The starting design is a 125-residue nanobody directed at cytidylate kinase from Methanoregula boonei.

Target sequence: MRITVSGLPGSGTTSLSRYLSERYGFTMISAGEVFRQCAKEHNMELAEFGRLAEKDPAYDKMIDARQKEIAEKSDNIIVEGRLSGWMVENADLKIWLFAPISCRLDRIVFRDQIADVETAKAITLEREHCEAIRYQQYYSIDINDHSVYHLILNSEHWGVDDLGKIVAAAIDQLKKTPFAAS

Starting nanobody: DVQLVESGGGLVQAGGSLRLSCAASGFTFSGTSMYWGRQAPGKGREWVSGIFVSDGSTAYASSVKGRFTISRDNAKNTLYLQMNNLKPEDTALYYCAKDLGVGEYFESLSDRFYWGQGTQVTVSS

Both chains are numbered sequentially, with no antibody scheme, and residues belong to the nanobody unless assigned to the target. All structures and binding outcomes here come from computation, and none has been measured.

The nanobody sits on a largely helical, highly charged surface. In CDR3, Y105 and F106 rest against target F35, while K98, D99 and E104 form salt bridges with target E54, R127 and R134, respectively. S33 in CDR1 and S54 in CDR2 hydrogen-bond to target E126, and framework residues Y35 and W47 cover target I123.

## Candidate 1

Y105H, in CDR3, is predicted to impair binding. Tyrosine lies against target A31, F35 and I63 and hydrogen-bonds to target D60, whereas histidine keeps only the phenylalanine contact. The smaller, more polar ring probably fills this hydrophobic patch less well.

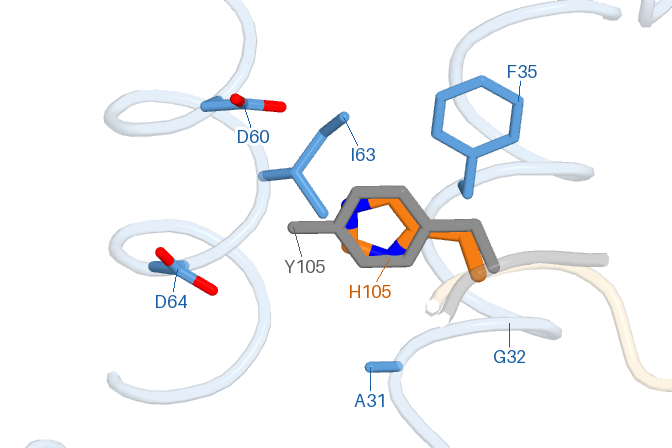
Y105H beside target A31, F35, D60 and I63, with the old side chain gray, the new one orange and target residues blue. In every panel, a dashed line is a polar contact in that particular model; the text goes by what most predictions agree on, which may be fewer bonds.

## Candidate 2

With E104S in CDR3, predicted binding is essentially unchanged. Serine gives up the salt bridge to target R134 and the hydrogen bond to target Y135, but removes a negative charge beside target E131, to which its backbone now bonds. Loss and relief may cancel, and the start remains the running best.

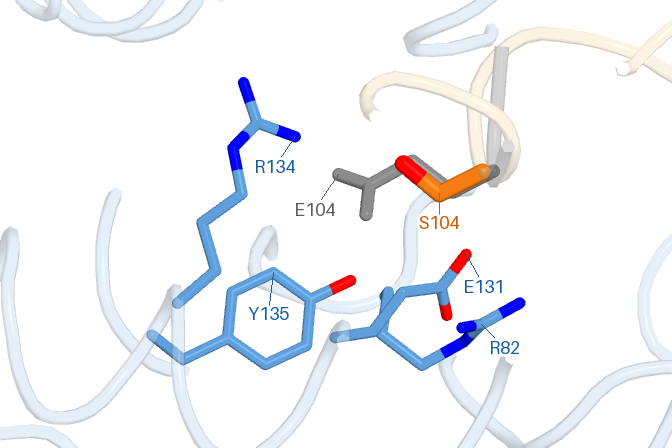
E104S among target R82, E131, R134 and Y135.

## Candidate 3

Predicted affinity falls when V53P in CDR2 joins G101Q and V102I in CDR3. Both larger CDR3 side chains add contact with target E54, but position 53 loses its backbone hydrogen bond to target E126. Proline has no amide hydrogen to donate, a plausible cost, though its share cannot be separated.

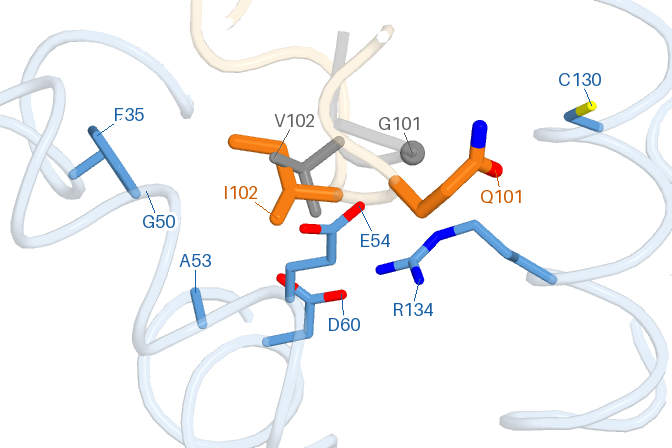
V102I and G101Q near target F35, A53, E54 and R134.

## Candidate 4

V102Y is predicted to destabilize the complex. Valine touches target G50 and A53; tyrosine keeps these contacts and extends to target F35, E54 and D60. It hydrogen-bonds to that aspartate while Y105 stops doing so, suggesting that the new ring competes with its neighbor.

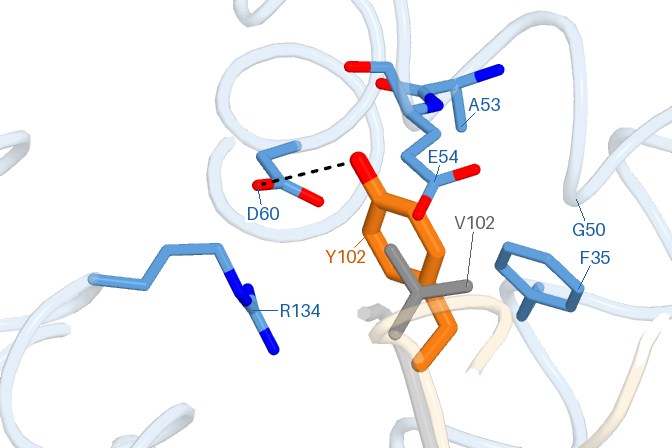
V102Y with target F35, G50, A53, E54 and D60.

## Candidate 5

The predicted effect of V102E is slightly negative. The side chain leaves target G50 and A53 for salt bridges with target R82 and R134. These apparently do not quite repay the lost nonpolar contact and the approach to negatively charged target E131.

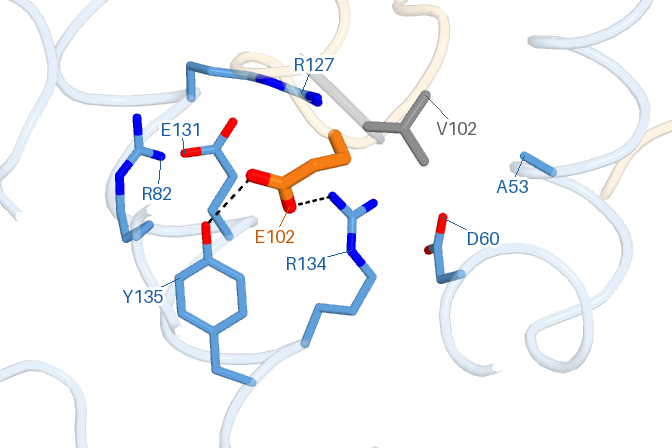
V102E with target A53, R82, E131 and R134.

## Candidate 6

The CDR3 edits D99L, L100K and Y114D greatly reduce predicted binding. The nanobody cannot be placed reliably, so its new contacts are unknown. Removing both the D99 salt bridge to target R127 and the Y114 ring against target R51 may contribute.

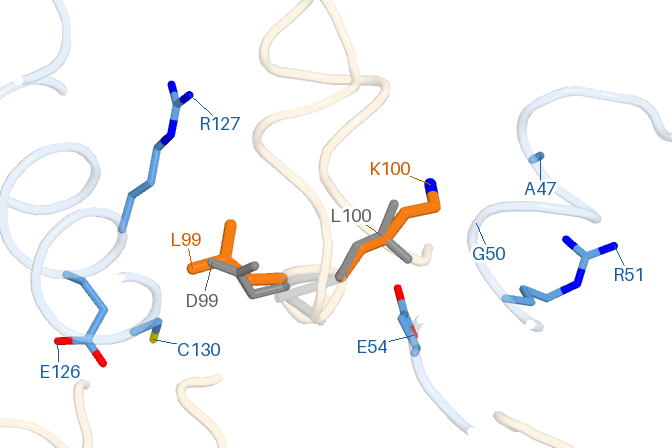
D99L and L100K near target R51, E54 and R127.

## Candidate 7

With S33K in CDR1 and Y105K and F106M in CDR3, predicted affinity falls sharply. No dependable arrangement of the complex emerges. In the running best, S33 bonds to target E126 and the two rings cover target F35, L46 and I63 between them. Flexible chains, one charged, are probably poor substitutes for those rings, although no edit is tested alone.

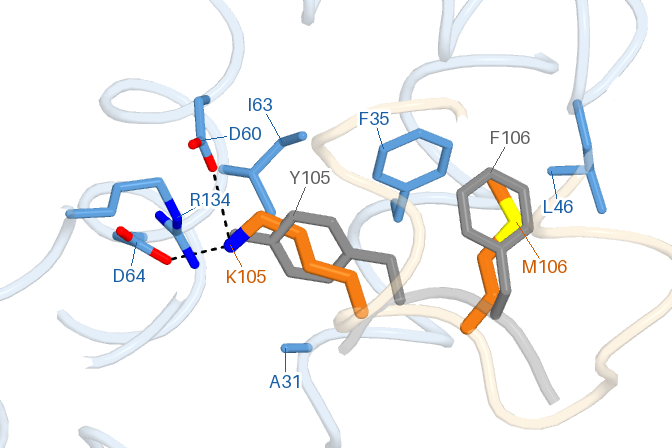
Y105K and F106M by target F35, L46, D60 and I63.

## Candidate 8

L100K alone leaves predicted binding about the same and is not kept. Leucine only grazes the target, whereas lysine settles against target E54. Meanwhile, the salt bridges of K98 and D99 disappear, perhaps offsetting the gain. This edit by itself therefore does not account for candidate 6.

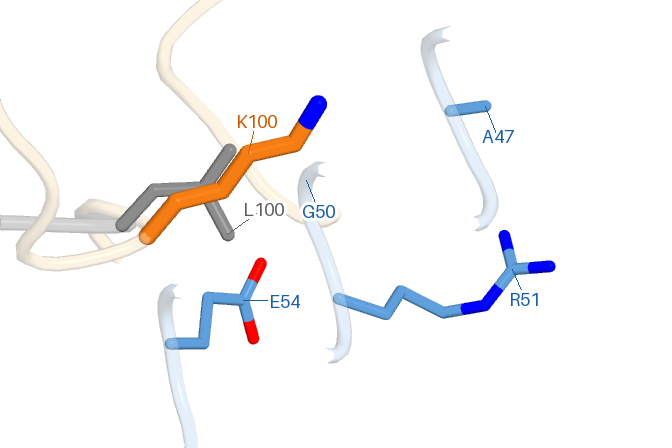
L100K alongside target G50, R51 and E54.

## Candidate 9

G31T in CDR1, with S108H and R112Y in CDR3, is predicted to improve binding. Histidine lies against target D112 and hydrogen-bonds to it, where serine hardly reaches. Y112 has no persistent contact here, but the edit removes a positive charge near target R111 and R127. Position 31 stays out of regular contact. Better fit and less repulsion may both help, and all three edits enter the running best.

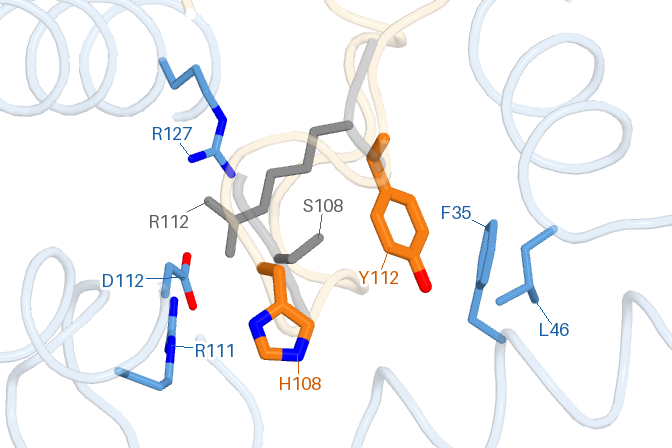
R112Y and S108H with target R111, D112 and R127.

## Candidate 10

E104S returns on this new background, and predicted affinity rises. Here the glutamate still pairs with target R134, but lies close to target D60 and D64 as well as target E131. Serine instead hydrogen-bonds to target R82 and E131. The more acidic surroundings may explain why shedding the charge now pays, unlike in candidate 2. The edit is carried forward.

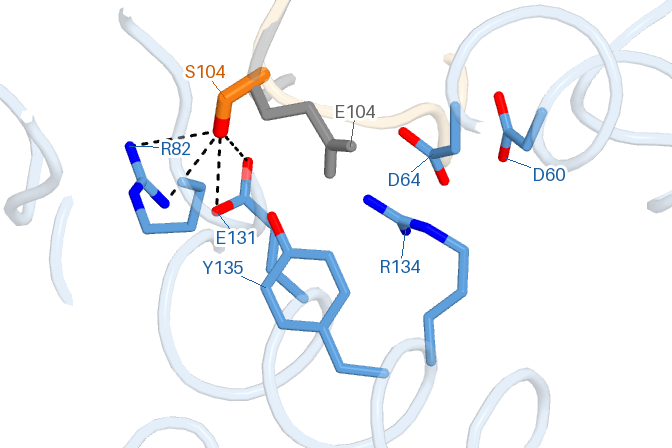
E104S amid target D60, D64, R82, E131 and R134.

## Candidate 11

F52Y in CDR2, with L100Y and G101Y in CDR3, is predicted to destabilize the complex severely. Position 52 keeps its contacts with target A122 and E126, and both CDR3 tyrosines add contacts around target E54. Elsewhere, S54 loses its backbone bond to target E126, and framework S62 loses a hydrogen bond to target D116. The added bulk may shift the nanobody, but the contacts do not readily explain so large a drop.

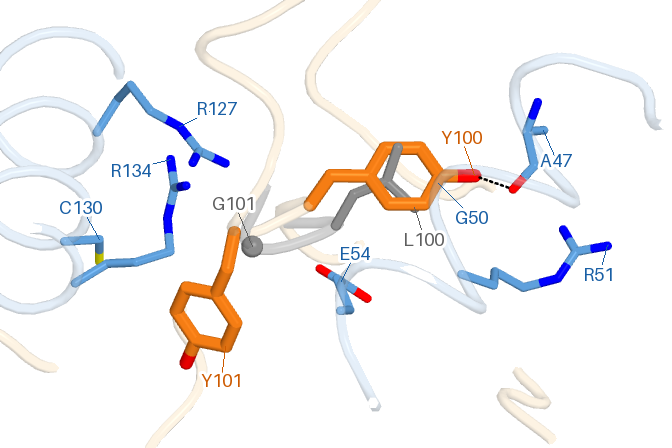
L100Y and G101Y near target A47, R51, E54 and R134.

## Candidate 12

Predicted binding is reduced by L109F in CDR3. Phenylalanine retains leucine's backbone bond to target D112 and its contact with target I123, and also reaches target I114 and A120. However, S62 loses a hydrogen bond to target D116 and V102 parts from target E54, so the ring may fit only at the expense of other contacts.

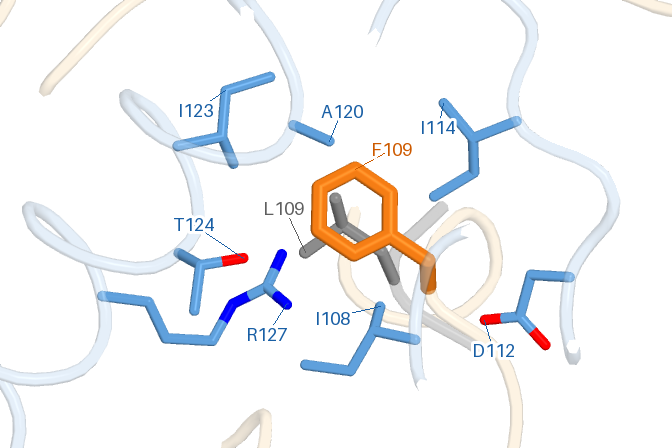
L109F against target D112, I114, A120 and I123.

## Candidate 13

G103Q, in CDR3, has a roughly neutral predicted effect and is left behind. Glycine makes only glancing contact, while glutamine meets target D60 and Y135 and hydrogen-bonds to target D64. The cost of ordering a flexible polar chain, and the lost contact between L100 and target R51, may absorb the benefit.

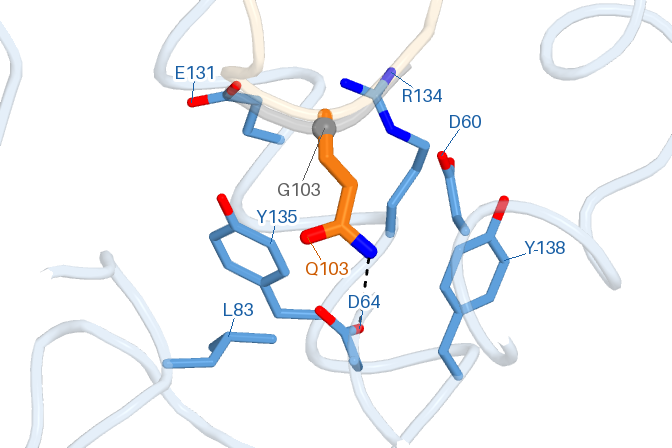
G103Q beside target D60, D64 and Y135.

## Candidate 14

The framework edit Y35W, combined with V102E and Y112E in CDR3, is predicted to impair binding greatly. In the running best, Y35 touches target I123, V102 touches target A53 and E54, and Y112 now rests on target R127. The new placement is too uncertain to interpret. V102E alone has only a slight cost on the starting design, which hints at the other edits or the combination.

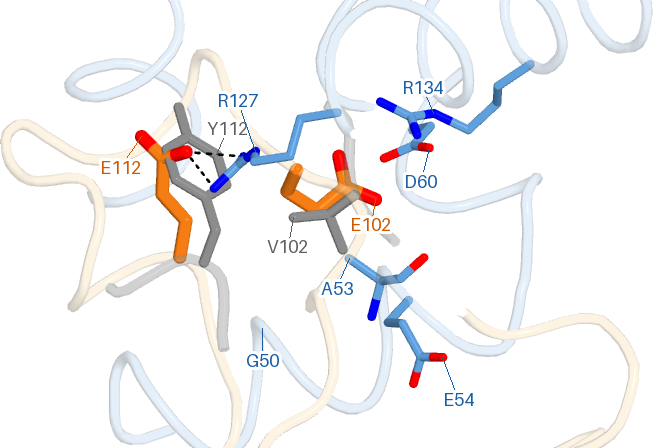
V102E and Y112E with target A53, E54, R127 and R134.

## Candidate 15

For S54Y in CDR2 with G101D and Y112D in CDR3, the predicted effect is strongly negative. No trustworthy binding geometry results. Tyrosine may be too large to reproduce serine's hydrogen bond to target E126, and Y112D removes a ring from target R127, but both explanations are conjecture.

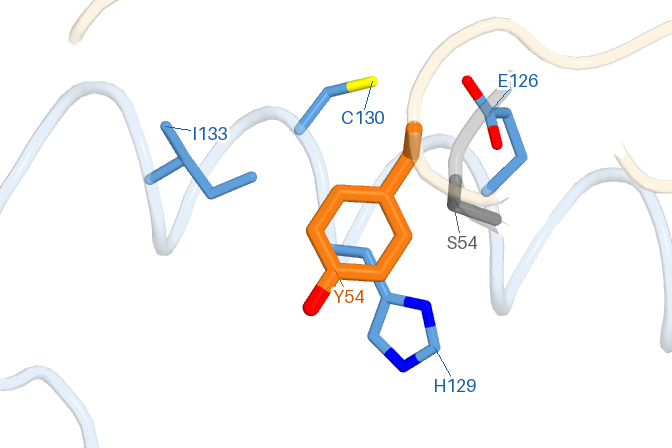
S54Y near target E126 and H129.

## Candidate 16

Predicted affinity rises slightly with T32V in CDR1, T58I in CDR2 and G101D in CDR3. Positions 32 and 58 have no lasting target contact before or after. Glycine 101 offers a backbone bond to target R134; aspartate forms a salt bridge with that arginine and a backbone bond to target E54. D99 loses its salt bridge to target R127, which may limit the gain. The new charge pair is a plausible but unproven contributor, and all three edits are kept.

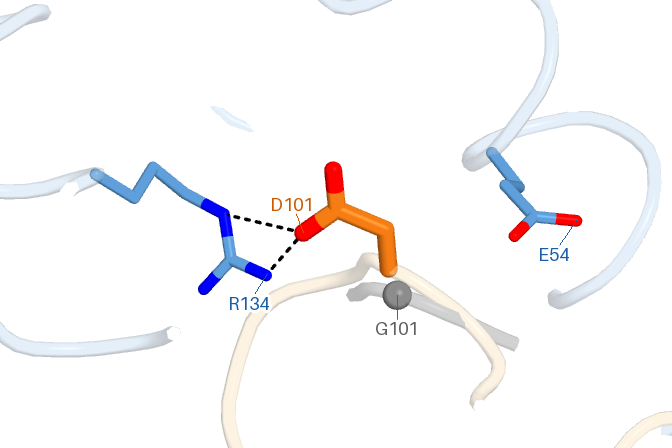
G101D with target E54 and R134.

## The final design

Candidate 16 is the overall best, with predicted binding much improved over the start and a confidently modelled interface. It carries G31T, T32V, T58I, G101D, E104S, S108H and R112Y.

Final sequence: DVQLVESGGGLVQAGGSLRLSCAASGFTFSTVSMYWGRQAPGKGREWVSGIFVSDGSIAYASSVKGRFTISRDNAKNTLYLQMNNLKPEDTALYYCAKDLDVGSYFEHLSDYFYWGQGTQVTVSS

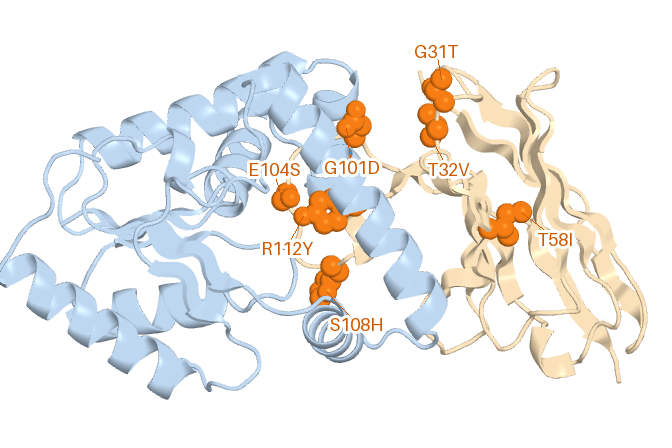
The final complex, with the target pale blue, the nanobody pale orange and side chains that differ from the start as orange spheres.

## What this target wants

The predictions favor aromatic Y105 and F106 on the hydrophobic patch around target F35, with the most direct evidence for Y105. The best design also retains small hydrogen-bonding S33 and S54 at target E126, and Y35, W47, L109 and F113 around target I123.

Charge is best matched locally. The predictions favor a small neutral residue at 104 when target acids crowd it. On the evidence of combined edits only, they also favor aspartate at 101 beside target R134, histidine at 108 against target D112, and an uncharged ring at 112 near target R127.

They disfavor replacing the modest aliphatic side chains at 102 and 109 with rings, as well as combinations that load 100 and 101 with tyrosines, swap interface aromatics for charges, or disturb the bonds to target E126. On this surface, extra contacts alone are a poor guide to predicted affinity.